Engineer: The target is a cupin domain-containing protein from Paraburkholderia, possibly a single domain of it: MTIEQVEVVSFGSVIVGSNEAQGIRHSLLSPASNKLLSLTHTTMEPGASAGEELYPMFCESQTAYVLKGKIRIQFSNKVVDLNAGDAITFPGREPHTYHNLDGSKSAELIWVMVPSVGR

The starting minibinder is: SRVYTPEEVATELAKTIEQILFNLRYAAEKDGITLEEMKATPDAKKFMKYMFRQFAQVYLGIN

Where does it sit?

Analyst: Binder helices 1 and 3 cover the target's loop at E53–C59 with neighbouring E60, along with R93, P115–V117 and the stretch I15–Q22. Structures and binding changes here all come from prediction, not experiment. Each variant is compared with the template, the best design so far.

Engineer: Binder Y26, in helix 1, packs against target E60 and P115. What is Y26W predicted to do to engagement?

Analyst: It probably strengthens it. Tryptophan keeps both contacts and adds target F58, C59 and R93, while binder K30 gains a salt bridge to E60. The larger ring seems to cover surface that tyrosine cannot reach. This becomes the template.

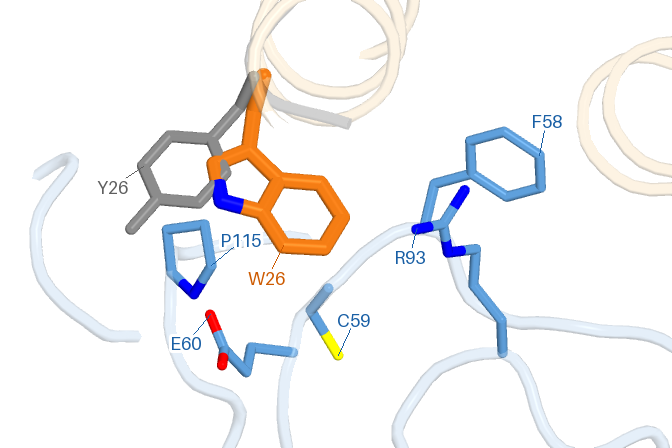
Y26W beside target F58, C59, E60, R93 and P115, with the old side chain gray, the new one orange and the target blue. In every panel, a dashed line is a polar contact in that particular model; the text follows the consensus of the predictions, so the two can differ.

Engineer: Binder A27 touches target F58, and V58, in helix 3, touches target G17–N19. Is A27S+V58K worth making if my goal is tighter predicted binding?

Analyst: No, it is predicted to bind worse. Serine still touches F58, and lysine hydrogen-bonds to the target's I15 backbone, but binder W26 loses F58 and C59. A polar neighbour may unsettle the tryptophan, though either mutation could be responsible.

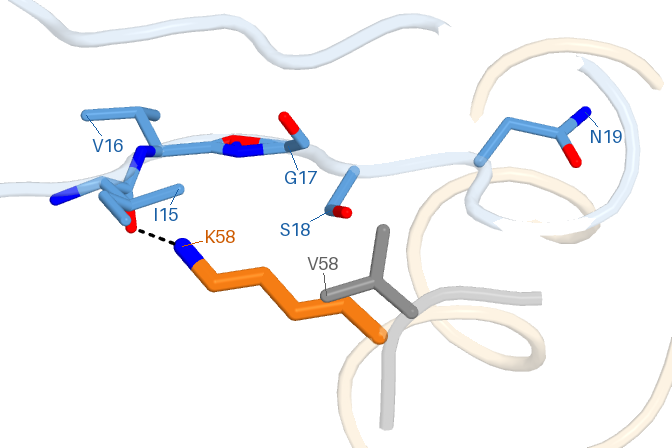
V58K beside target I15–N19.

Engineer: Binder N23, in helix 1, hydrogen-bonds to the backbone of target F58 and S116. Verdict on N23E?

Analyst: Strongly detrimental in the prediction. Glutamate still bonds to both residues, but no longer to S116's backbone, and binder W26 loses F58. Asparagine's amide both donates and accepts hydrogen bonds, so a longer, charged acceptor probably fits poorly.

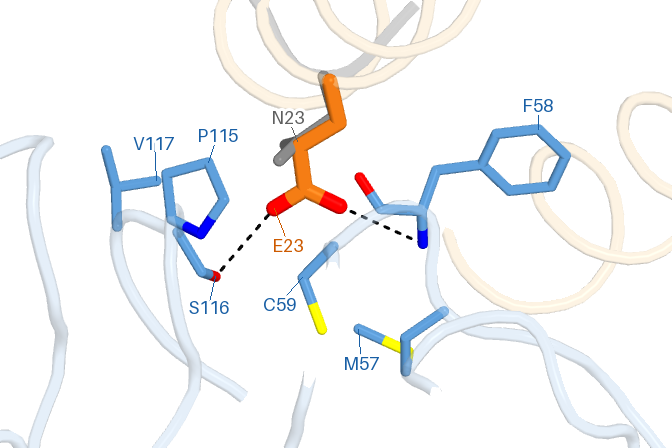
N23E beside target M57–C59 and P115–V117.

Engineer: Binder D31 forms a salt bridge with target R93, and R53 hydrogen-bonds to target Y55. Might D31Q+R53W be expected to bind more poorly?

Analyst: Yes, much poorer binding is expected. Glutamine reduces the salt bridge to a hydrogen bond, and tryptophan leaves Y55 for target Q22. Either the lost charge pair or the added bulk could be costly.

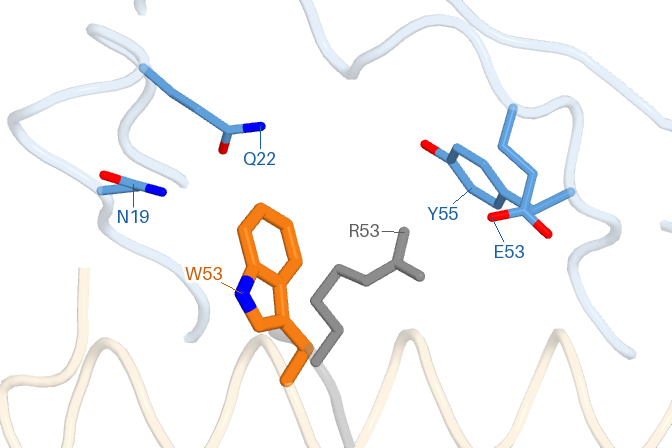
R53W beside target N19, Q22, E53 and Y55.

Engineer: What about R53L alone, at that helix 3 contact with target Y55?

Analyst: No change in engagement is predicted. Leucine makes no steady contact, so the Y55 bond looks dispensable. That suggests the preceding loss comes from D31Q or from tryptophan itself.

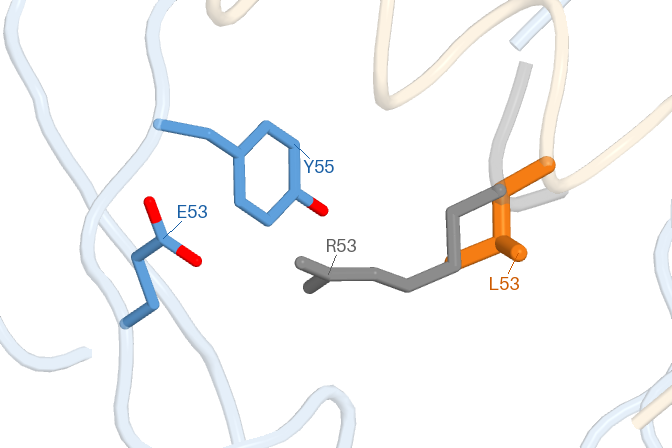
R53L beside target E53 and Y55.

Engineer: Binder V58 rests on the target's G17–N19 strand. Is V58H worth synthesizing?

Analyst: Probably not; predicted binding looks unchanged. Histidine hydrogen-bonds to target I15 and S18 and packs along I15–G17. The new bonds may merely replace bonds to water.

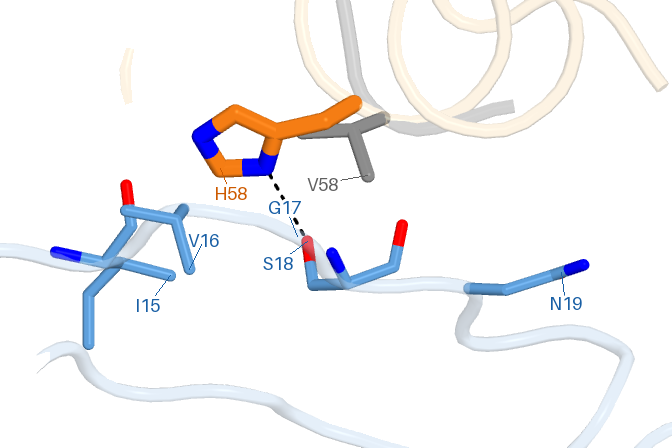
V58H beside target I15–N19.

Engineer: Binder F22 packs against target K35 and P115, and Y50 against target Y55 and M57. Verdict on F22E+Y50E?

Analyst: Predicted to be highly detrimental. Binder E22 gains a salt bridge with K35 but loses P115, and E50 keeps Y55 but loses M57. Charges probably substitute badly for aromatic rings on these nonpolar partners, though the two effects cannot be separated.

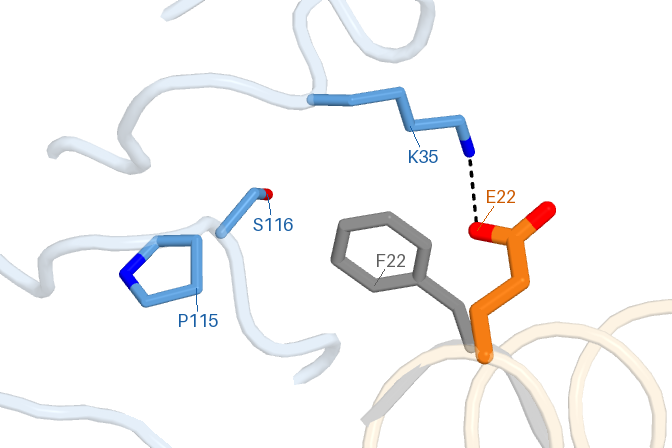
F22E beside target K35, P115 and S116.

Engineer: Binder T41, in a loop, has no steady contact, while K46, in helix 3, touches target P56. Would T41R+K46R be expected to weaken binding?

Analyst: No, it is expected to bind better. Binder R41 sits near the like-charged target R93, R46 only grazes target E53, L54 and P56, and binder M51 picks up target V117. These contacts don't explain the gain, and neither mutation can be credited alone. Both join W26 in the template.

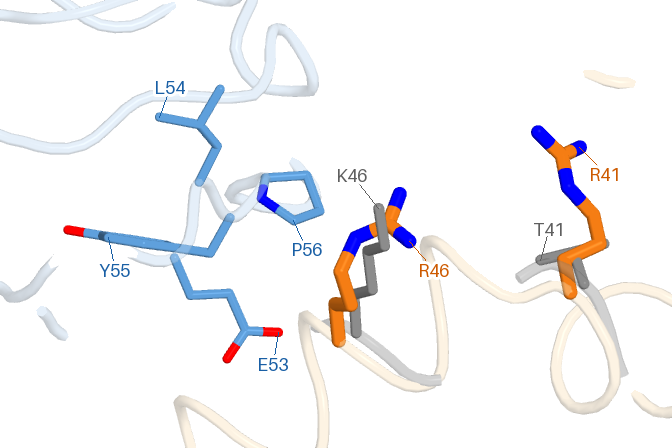
T41R+K46R, with target E53–P56 drawn.

Engineer: Binder W26 spans target F58–E60, R93 and P115, and Q57, in helix 3, touches target N19. Predict the effect of W26Y+Q57R.

Analyst: Far weaker engagement is expected. Arginine keeps N19, but tyrosine retreats to E60 and P115, and binder Q19 loses a hydrogen bond to target K35. That fits the earlier benefit of tryptophan, although Q57R may contribute.

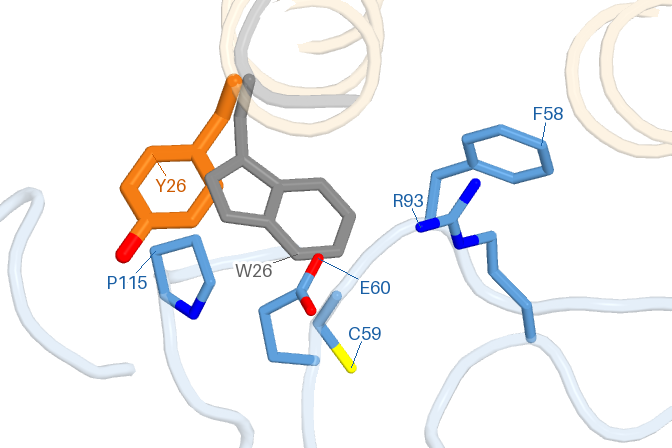
W26Y beside target F58–E60, R93 and P115.

Engineer: Binder M38, in helix 2, packs against target F58. Is M38G worth making?

Analyst: No, it is predicted to bind far worse, and the complex cannot be modelled with confidence. Glycine presumably leaves a gap beside F58 and may also destabilize the helix.

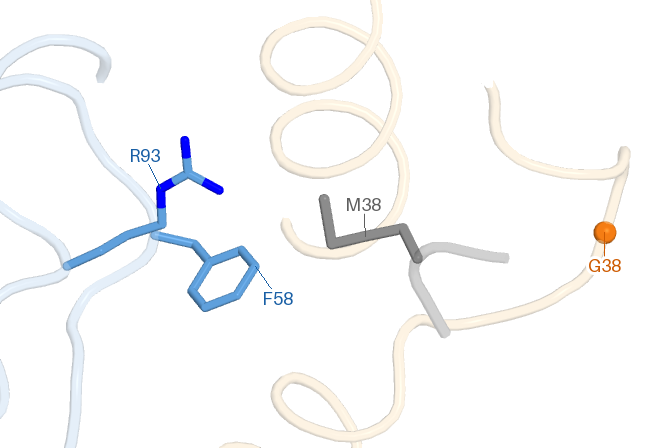
M38G laid onto the template's pose, beside target F58 and R93.

Engineer: Back to binder N23, with its bonds to the target backbone at F58 and S116. Verdict on N23L?

Analyst: Severely detrimental, by prediction. Leucine makes neither bond and touches only target V117, while binder F22 loses K35 and P115 and W26 loses R93. Together with N23E, this suggests the site needs a short, neutral amide.

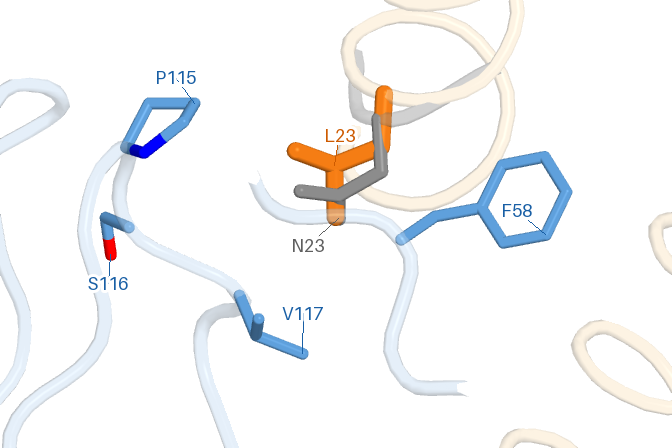
N23L beside target F58 and P115–V117.

Engineer: Binder A27 sits against target F58, and Q57 against target N19. Might A27E+Q57S be expected to bind more poorly?

Analyst: Yes, poorer binding is expected. Glutamate gains a salt bridge to target R93 and serine bonds to the target's S18 backbone, yet binder W26 loses F58 and C59, as in the A27S variant. Larger residues at 27 may crowd the tryptophan, but neither variant isolates that position.

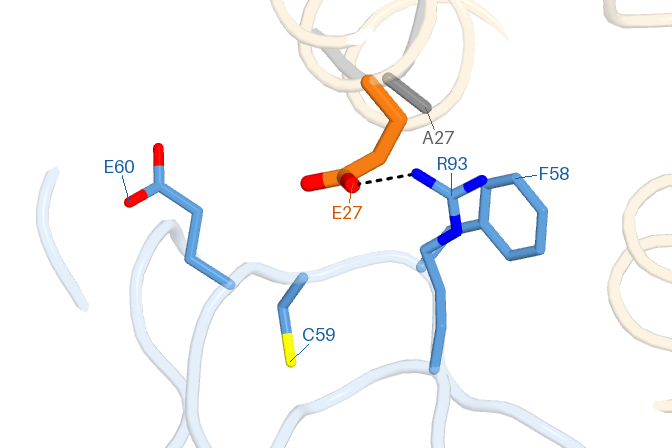
A27E beside target F58–E60 and R93.

Engineer: In helix 1, binder L24 packs against target F58, and K30 pairs with target E60. What follows from L24Q+K30R?

Analyst: Much weaker predicted engagement, with no reliable docked structure to inspect. Arginine preserves the charge, so polar glutamine beside F58 is the more natural suspect, but that is only an inference.

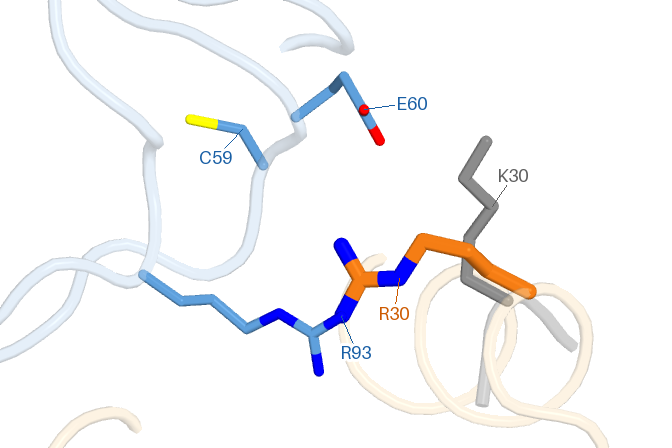
K30R laid onto the template's pose, beside target C59, E60 and R93.

Engineer: At the binder's ends, S1 hydrogen-bonds to target E20, and N63 brushes target N19 and A21. Is S1Q+N63L worth synthesizing?

Analyst: Probably not; modelled binding stays about the same. Glutamine only skims E20, and leucine N19. These ends seem to contribute little.

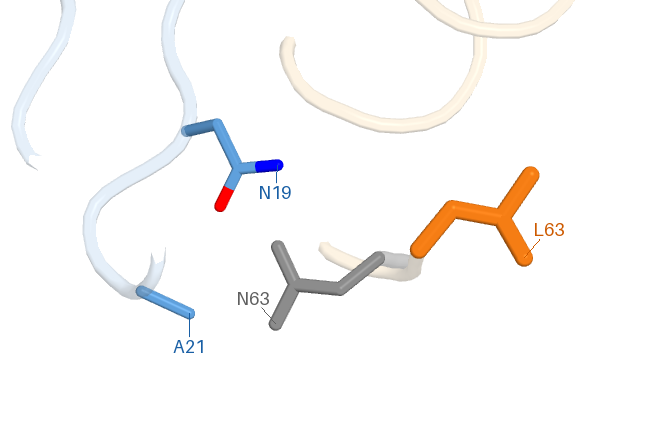
N63L beside target N19 and A21.

Engineer: Binder K30 and K49 form salt bridges with target E60 and E53, respectively. Verdict on K30W+K49S?

Analyst: A large predicted loss. Tryptophan merely packs against E60, and serine has no steady contact. Removing both charge pairs is the likely cause, though their shares are unknown.

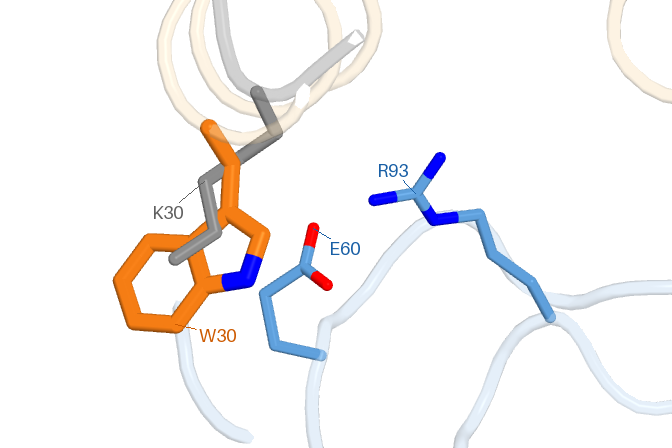
K30W beside target E60 and R93.

Engineer: Binder W26 covers the patch from target F58 to P115, and Q57 touches target N19. Might W26R+Q57G be expected to weaken binding?

Analyst: Yes, weaker binding is expected. Arginine pairs with target E60 and keeps P115 but gives up F58, C59 and R93, while glycine just brushes target S18. A salt bridge apparently cannot replace the broad ring, though glycine may also loosen helix 3.

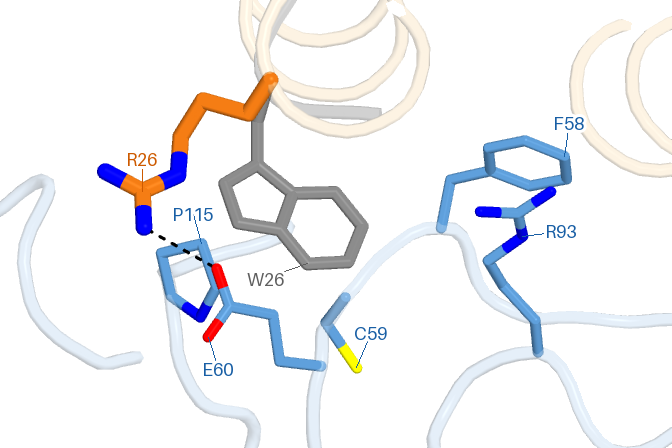
W26R beside target F58–E60, R93 and P115.

Engineer: Which design comes out best?

Analyst: Y26W+T41R+K46R, which has a confidently modelled interface and is predicted to bind far better than the start: SRVYTPEEVATELAKTIEQILFNLRWAAEKDGITLEEMKARPDAKRFMKYMFRQFAQVYLGIN

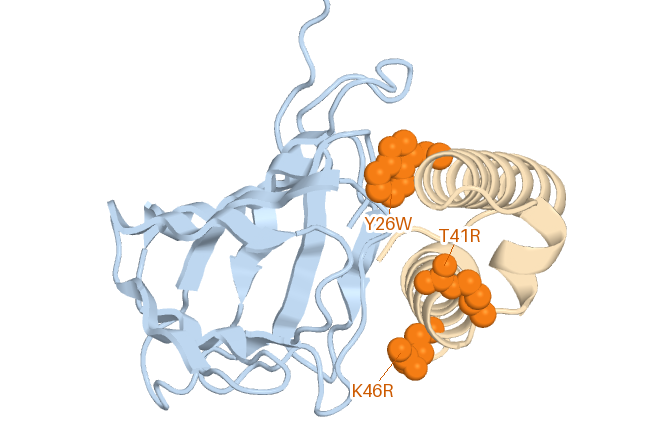
The final complex, with the target pale blue, the binder pale orange and the side chains that differ from the start as orange spheres.

Engineer: So what does this target want from a binder?

Analyst: The predictions favor a largely nonpolar cradle for target F58, including binder L24, A27, M38 and F47, with tryptophan at 26 reaching across to P115. They favor asparagine at 23 for bonding to the target backbone. Evidence from paired mutations supports keeping aromatic F22 and Y50, the charged K30, D31 and K49 opposite target E60, R93 and E53, and the unexplained R41 and R46 pair.

Binder positions 53 and 58 and the chain ends tolerate some change. Avoid losing the amide at 23, hollowing out or adding polarity to the F58 cradle, and trading aromatic packing for a new salt bridge.